The target is a helix-turn-helix transcriptional regulator from Desulfovibrio, possibly a single domain of it.

Target sequence: MQEKDSLNWAMASVIYEARKAAGLTQVELADFSGLSKPYVSGLERGNINASVFALVRVAEVLKVSPAELMARVEREIAKGPAKPQKETGRPKG

Starting nanobody, numbered sequentially like the target: EVQLQASGGGLVQAGGSLRLSCAASGSIASLVSVAWYRQSPGKERELVAKSYGRYVYLADSVKGRFTISNDAAKNTVDLQMNSLKPEDTAVYYCNARVRYSSSSSGSTYEVWGQGTQVTVSS

This is the structural model for those sequences.
């Protein structure tokens, strides 16, 4: 339970930052990856156990290899628990 | 720094067509994305279409009527607008997201072109 929550928060943080770097809204990421908007929103809130399939599709859209995405997740876990930032509606430029 | 030039606006009757072109000073293929936004008087600027690698996004209000495509020969990203309606009247802006050439972190920035007026009369 607690370990699963830590992984979900790390995944949320990594996906959020990669999406912001790509300049995509959650709607656009969902559309391009073939996932639902609630699914993408849930990933970035730490509420979803991401499937390997979903992770690969998200990685492809964000132009980050799945291996690199997971490496970022592992580094985030090593920092300790943190709540991911919510998007404010505009990417920082 | 990448510079964008939008062209192709004009006056057209409802049901007509226009093609907007967004030319870039560098290769269109090197850009993270190229998008068309529009802004009508008194409204917020809204996303109309985005070309992101092999992916295309179209706003619901223009699906089936507008198409966005890359023209490698002209080095442009074009917005083909068919079945135009008076509510499509707006200033259309081209936007690109550009990756910093020296950044391994994947940092990006946006650039905007000048607007081009599209007016659809009934």
């Amino acid at each position: 339970m607690q370990e699963k929550d830590s992984l979900n928060w790390a995944m949320a943080s990594v996906i959020y930052e990669a999406r912001k770097a790509a300049g995509l809204t959650q709607v656009e990421l969902a559309d391009f990856s073939g996932l639902s908007k609630p699914y993408v929103s849930g990933l970035e809130r730490g509420n979803i156990n991401a499937s390997v399939f979903a992770l690969v599709r998200v990685a492809e859209v964000l132009k980050v290899s799945p291996a690199e995405l997971m490496a970022r997740v592992e580094r985030e876990i090593a920092k300790g628990p943190a709540k991911p930032q919510k998007e404010t509606g505009r990417p920082k430029g | 720094e990448v510079q964008l030039q939008a062209s192709g606006g004009g006056l057209v009757q409802a049901g007509g067509s226009l093609r907007l072109s967004c030319a870039a000073s560098g290769s269109i293929a090197s850009l993270v994305s190229v998008a068309w936004y529009r802004q009508s008087p008194g409204k917020e600027r809204e996303l109309v279409a985005k070309s992101y690698g092999r992916y295309v996004y179209l706003a619901d209000s223009v699906k089936g009527r507008f198409t966005i495509s890359n023209d490698a020969a002209k080095n442009t990203v074009d917005l083909q607008m068919n079945s135009l309606k008076p509510e499509d009247t707006a200033v259309y802006y081209c936007n690109a997201r550009v990756r910093y050439s020296s950044s391994s972190s994947g940092s990006t920035y946006e650039v905007w072109g000048q607007g081009t007026q599209v007016t659809v009369s009934s």

All structures and outcomes here come from computed predictions, with no affinity measured.

The first candidate carries p.Tyr52Ser + p.Arg54Gly in CDR2. Tyr52 lies against target Ala22, Leu24, Phe32, Val61 and Lys63 and hydrogen-bonds to the Val61 backbone, while Arg54 grazes target Glu60. Predicted affinity falls sharply, and no reliable pose emerges. Serine is probably too small to cover this largely hydrophobic patch, although glycine may contribute.

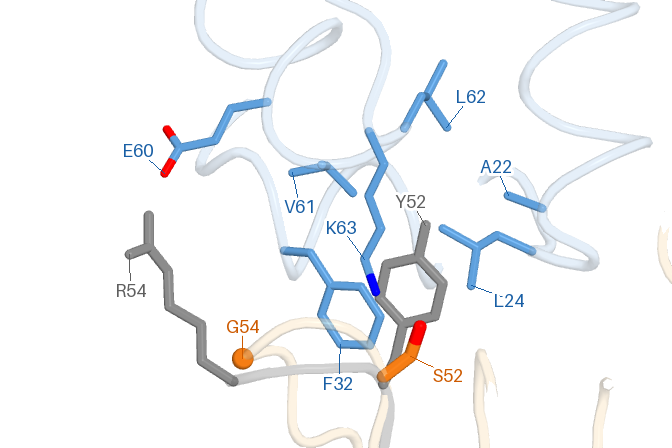
p.Tyr52Ser + p.Arg54Gly overlaid on the earlier pose near target Leu24, Phe32, Glu60 and Val61, with old side chains gray, new ones orange and target residues blue. Dashes in these pictures mark polar contacts in a single prediction; the text counts only contacts that most of the models share.

Again from the starting design, p.Arg54Gln + p.Tyr55Ile alters the same arginine and a tyrosine resting on target Phe32 and Val61. The pair is expected to reduce affinity. The pose is uncertain, but isoleucine may be a poor substitute for a flat ring beside target Phe32.

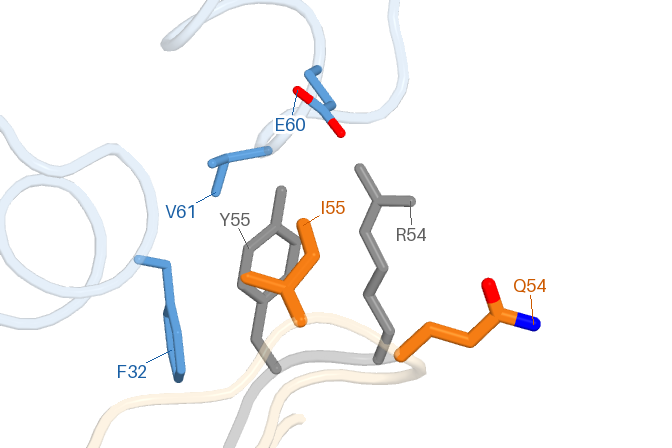
p.Arg54Gln + p.Tyr55Ile with target Phe32, Glu60 and Val61.

In p.Gly53Tyr + p.Ser105Thr, the CDR2 glycine brushes target Lys63 and the CDR3 serine has no stable contact. Predicted affinity rises, making this the best design so far. Tyr53 takes over from Tyr52 against target Lys63, and Thr105 grazes target Arg72. A ring lying along the lysine's long side chain plausibly helps, though neither replacement is isolated.

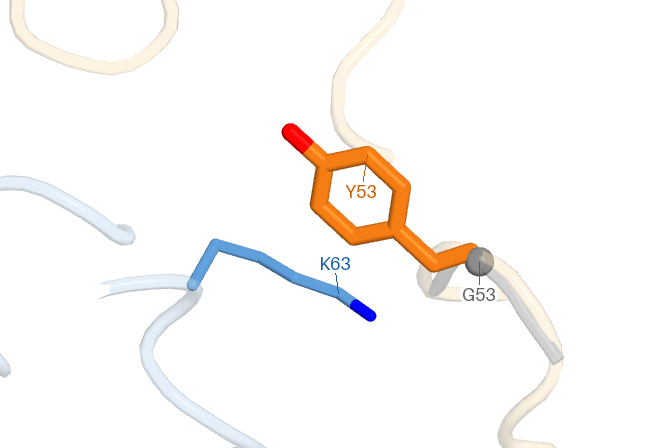
p.Gly53Tyr with target Lys63.

Next comes p.Tyr57Gly + p.Arg97Ile. Tyr57 in CDR2 covers target Val27, Glu28, Asp31 and Phe32 along a helix, and Arg97 in CDR3 meets the target's loop residue Gly23. The candidate is predicted to diminish binding. Ile97 keeps its contact, but Gly57 only skims target Phe32, pointing to the missing ring as the likelier cause.

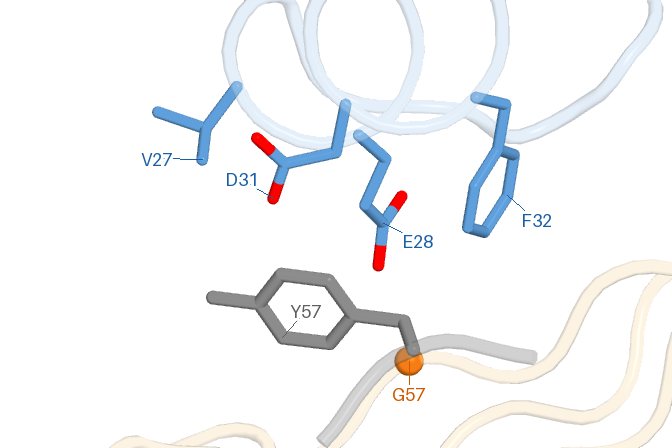
p.Tyr57Gly with target Val27, Glu28, Asp31 and Phe32.

p.Tyr57Phe + p.Arg97Lys + p.Thr108Val revisits both positions and replaces a CDR3 threonine hydrogen-bonded to the target Ala21 backbone. Predicted affinity is essentially unchanged, and the candidate is set aside. Phe57 preserves the tyrosine's contacts, suggesting a dispensable hydroxyl. Lys97 gains a hydrogen bond to the target Gly23 backbone, perhaps offsetting the one Val108 loses.

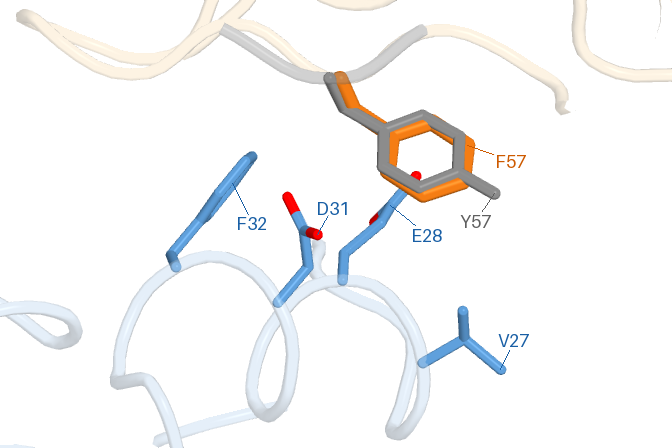
p.Tyr57Phe with target Val27, Glu28, Asp31 and Phe32.

p.Tyr52Phe + p.Tyr57Phe removes the hydroxyls from the rings on the target's Leu24 patch and Val27–Phe32 helix. Predicted affinity falls. Both rings keep their packing, but Phe52 lacks the hydrogen bond to the target Val61 backbone. Since Phe57 was tolerated earlier, that bond is the probable loss.

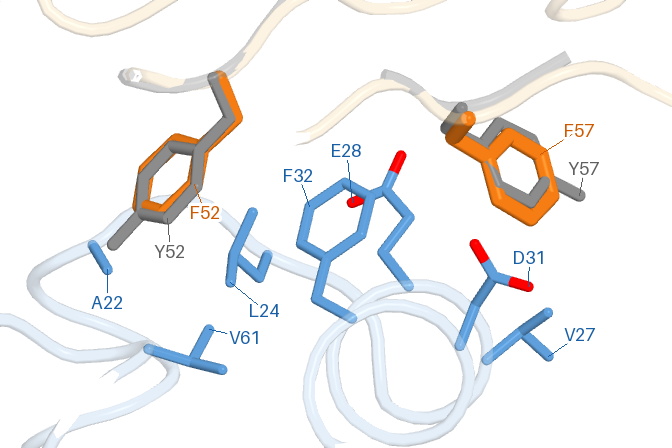
p.Tyr52Phe + p.Tyr57Phe with target Leu24, Val27, Phe32 and Val61.

p.Ile28Thr + p.Tyr57Phe pairs the same helix-facing replacement with one at a CDR1 residue lacking stable contacts. This is expected to enhance affinity and becomes the best design so far. Thr28 remains unengaged and Phe57 touches the same residues, so the contacts leave the gain unexplained.

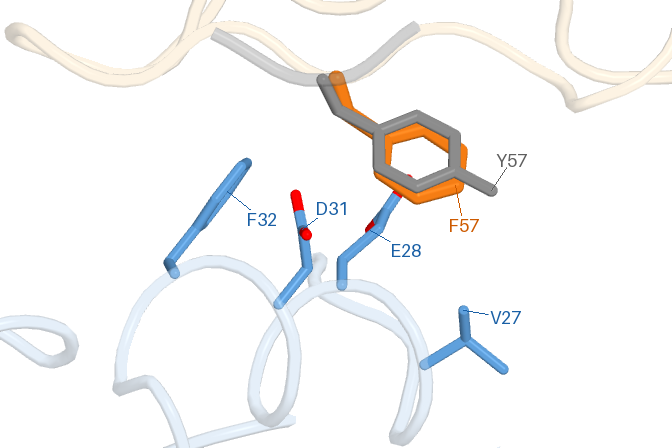
p.Tyr57Phe with target Val27, Glu28, Asp31 and Phe32.

Within CDR3, p.Arg97Gln + p.Ser107Gly changes the arginine against target Gly23 and a serine with no steady partner. The combination is expected to reduce affinity. Gln97 still meets target Gly23 and Gly107 brushes target Ala21, but a salt bridge between binder Arg54 and target Glu60 disappears, which may account for the decline.

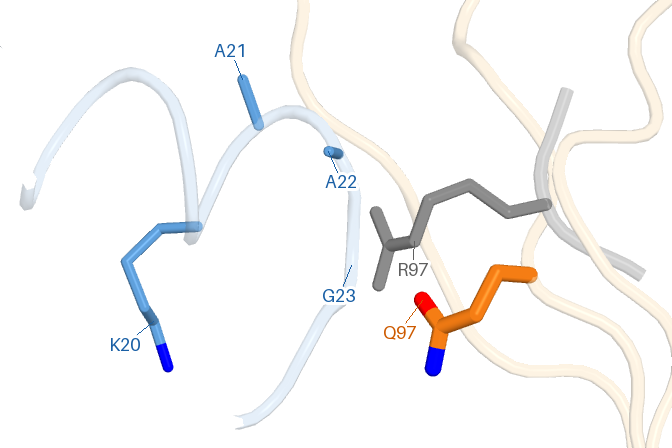
p.Arg97Gln with target Ala21, Ala22 and Gly23.

p.Arg97Gln + p.Thr108Val + p.Glu110Asp alters the CDR3 residues at target Gly23 and Ala21, plus a noncontacting glutamate. It is predicted to boost binding and becomes the best design so far. Gln97 now hydrogen-bonds to the target Gly23 backbone, while Val108 forms a main-chain hydrogen bond with target Ala21 and replaces Tyr52 against target Ala22. Binder Leu47 also reaches target Glu28, and Asp110 stays free. Neither Gln97 nor Val108 brought a gain in earlier combinations, so they may work together to seat the loop.

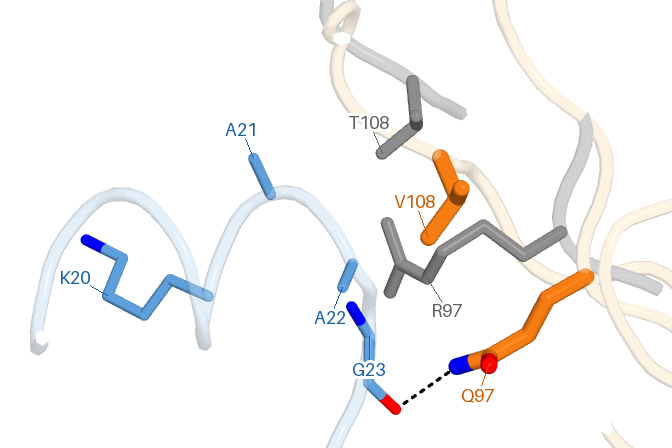
p.Arg97Gln + p.Thr108Val with target Ala21, Ala22 and Gly23.

The next candidate is p.Lys50Asn + p.Tyr55Phe in CDR2. Lys50 forms a salt bridge with target Glu28 and a hydrogen bond to the target Gly23 backbone, and Tyr55 contacts target Phe32 and Val61. Predicted affinity falls steeply. Phe55 retains its packing, whereas the shorter, neutral Asn50 hydrogen-bonds to target Glu28 but loses both lysine bonds, making it the likelier cause.

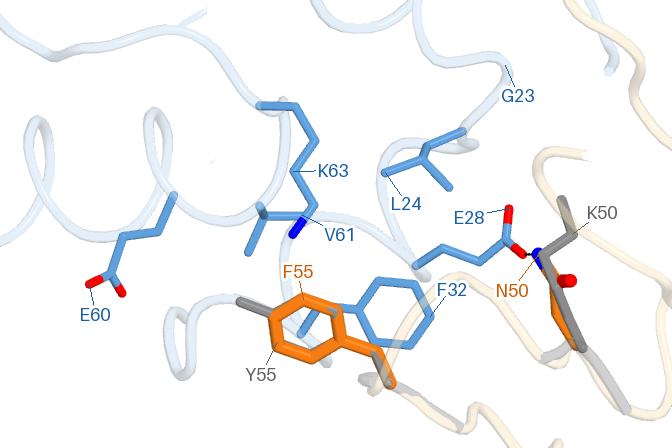
p.Lys50Asn + p.Tyr55Phe with target Gly23, Glu28, Phe32 and Val61.

p.Tyr53Thr + p.Phe57Leu exchanges the rings on target Lys63 and the Val27–Phe32 helix. This is predicted to diminish binding greatly, and no dependable pose results. The smaller side chains probably cover too little surface, although their shares cannot be separated.

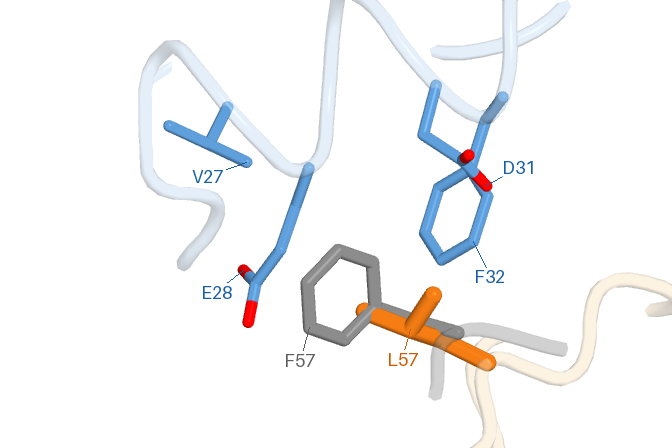
p.Phe57Leu with target Val27, Glu28, Asp31 and Phe32.

In p.Gln97Val + p.Gly106Glu, the glutamine is bonded to target Gly23 and the CDR3 glycine skims target Ala21. Predicted affinity falls. Val97 loses steady contact, Glu106 only brushes target Ala21 and Arg72, and Tyr52 returns to target Ala22. Valine's inability to supply the side-chain hydrogen bond is a plausible reason.

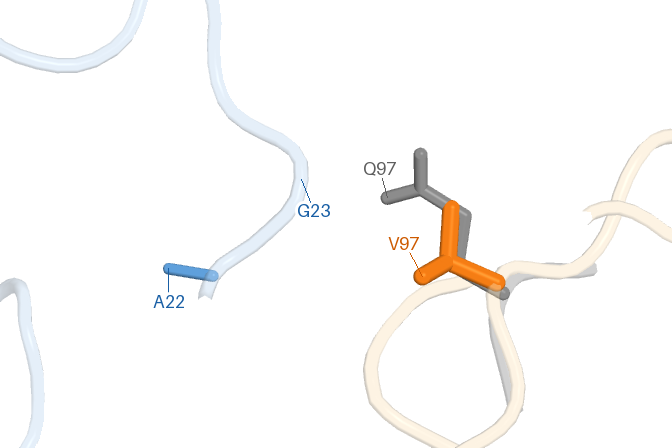
p.Gln97Val with target Ala22 and Gly23.

p.Tyr53Val + p.Tyr55Trp + p.Gly106Leu changes the tyrosines on target Lys63 and on Phe32 and Val61, along with the glycine near target Ala21. A large fall in affinity is predicted, with no trustworthy pose. Lost coverage at position 53, or crowding at 55 or 106, could be responsible.

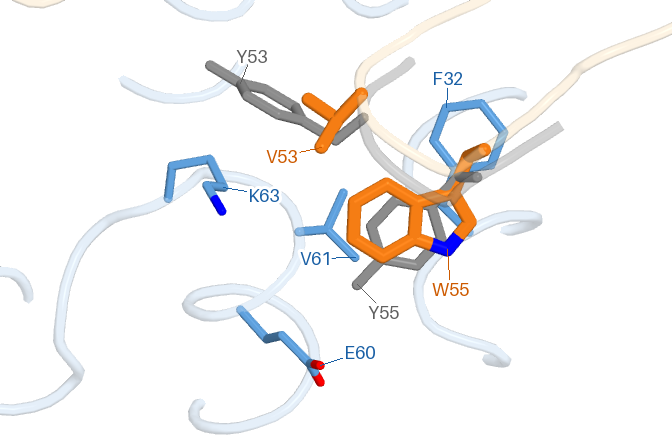
p.Tyr53Val + p.Tyr55Trp with target Phe32, Val61 and Lys63.

p.Arg54Glu + p.Val56Thr replaces the arginine now paired with target Glu60 and a CDR2 valine grazing target Asp31 and Phe32. Predicted affinity rises, giving a new best design so far. Glu54 forms a salt bridge with target Lys63, while Thr56 keeps the same light contacts. The target offers both charges here, and the lysine, already covered by Tyr53, may be the better partner.

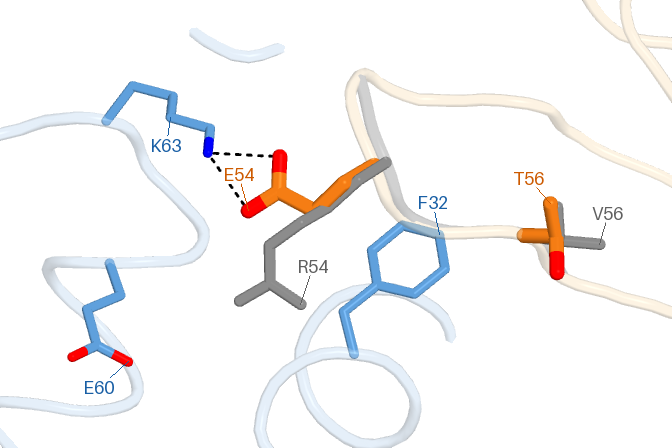
p.Arg54Glu + p.Val56Thr with target Phe32, Glu60 and Lys63.

p.Val34Arg + p.Leu58Tyr involves CDR1 and CDR2 residues without stable target contacts. Affinity is expected to stay about level, and the pair is not retained. Neither larger side chain finds a partner, which probably explains the indifference.

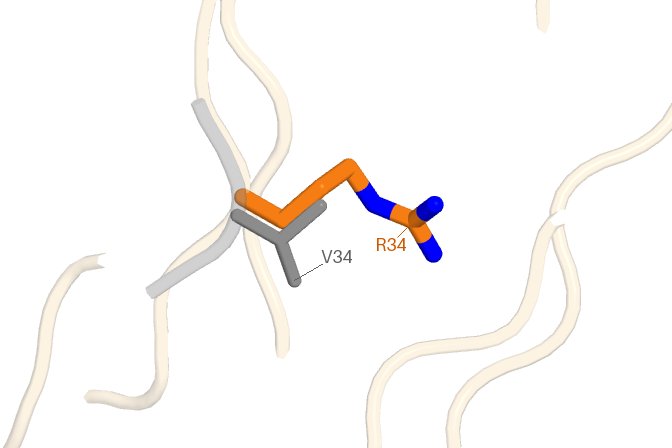
p.Val34Arg, with no target residue near enough to show.

In CDR3, p.Ser103Tyr + p.Ser107Gly replaces one unengaged serine and another that brushes target Ala21. Predicted affinity holds steady, and neither is carried forward. Tyr103 makes no lasting contact and Gly107 keeps the faint one, suggesting that both positions are peripheral.

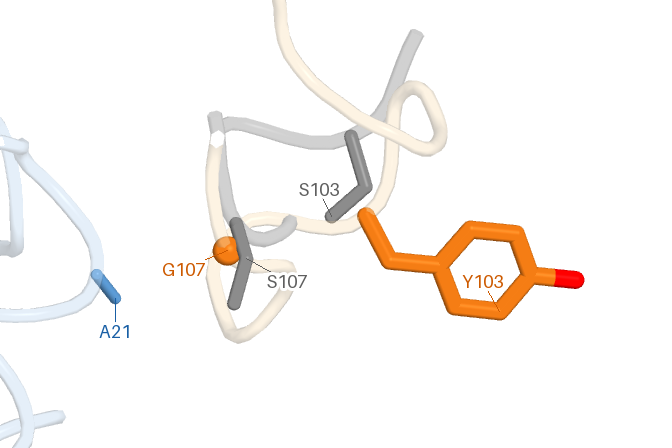
p.Ser103Tyr + p.Ser107Gly with target Ala21.

p.Val34Arg + p.Ser104Pro + p.Gly106Ala changes the noncontacting valine and CDR3 residues grazing target Lys63 and Ala21, respectively. Little effect on binding is predicted, so the best design so far stands. Arg34 remains free, Pro104 skims target Ala21 and Arg72, and Ala106 skims target Ala21, contacts apparently too light to matter.

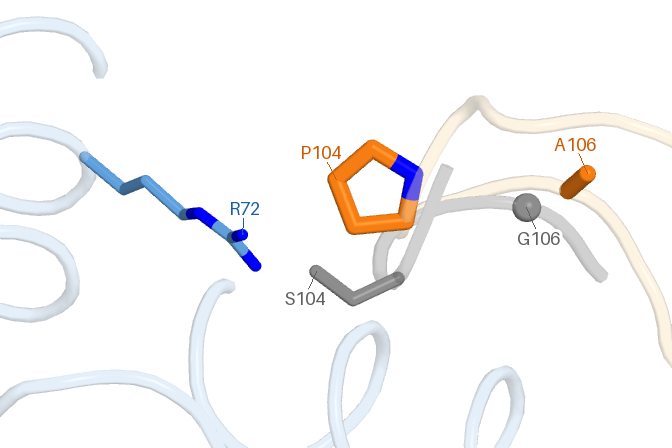
p.Ser104Pro + p.Gly106Ala near target Arg72, with the old binder overlaid on the new pose.

p.Tyr52Phe + p.Tyr55Arg + p.Ser107Leu alters both tyrosines on target Phe32 and Val61, and the serine beside target Ala21. It is expected to reduce affinity severely, and no reliable pose is found. Removing the Tyr52 hydroxyl while placing a charge against a hydrophobic surface probably contributes, though the leucine's effect is unknown.

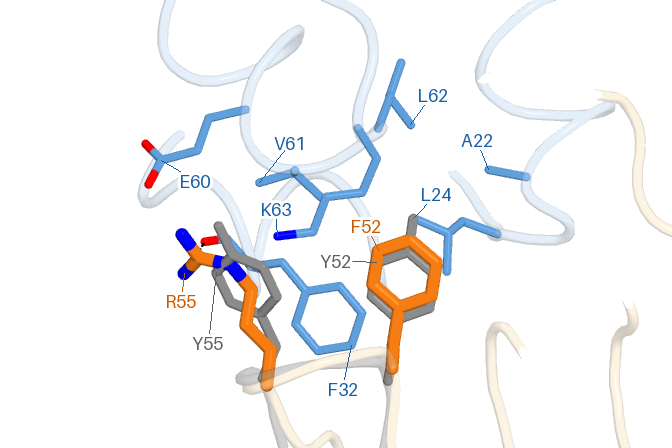
p.Tyr52Phe + p.Tyr55Arg with target Leu24, Phe32 and Val61.

The best design overall carries p.Ile28Thr + p.Gly53Tyr + p.Arg54Glu + p.Val56Thr + p.Tyr57Phe + p.Arg97Gln + p.Ser105Thr + p.Thr108Val + p.Glu110Asp. Its predicted affinity is far above that of the starting design, and its interface is confidently modelled.

Final sequence: EVQLQASGGGLVQAGGSLRLSCAASGSTASLVSVAWYRQSPGKERELVAKSYYEYTFLADSVKGRFTISNDAAKNTVDLQMNSLKPEDTAVYYCNAQVRYSSSSTGSVYDVWGQGTQVTVSS

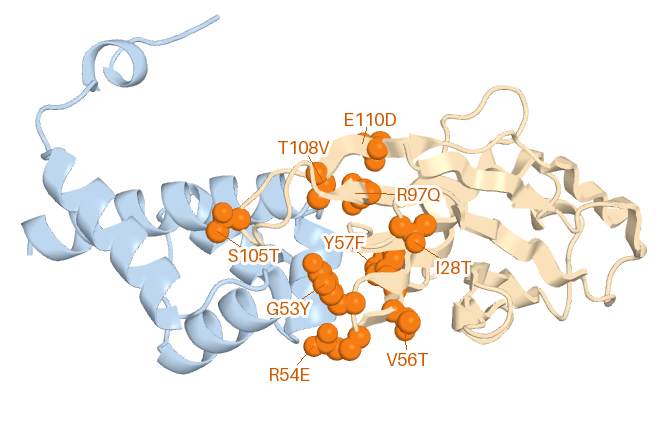
The final complex, with the target pale blue, the binder pale orange and side chains differing from the start as orange spheres.

For this target, the predictions favor an aromatic CDR2 flanked by complementary charges. Binder Tyr52 covers target Leu24, Phe32 and Val61 and bonds to the Val61 backbone, Tyr55 shares the Phe32 and Val61 surface, Phe57 lies along the Val27–Phe32 helix, and Tyr53 rests on target Lys63. Binder Lys50 pairs with target Glu28, and binder Glu54 with target Lys63. In CDR3, they favor Gln97 together with Val108, engaging the target backbone at Gly23 and Ala21. With the caveat that every replacement came in combination, they disfavor shrinking the rings, removing the Tyr52 hydroxyl, neutralizing position 50, or placing isoleucine, tryptophan or arginine at 55 or short hydrophobic side chains at 97.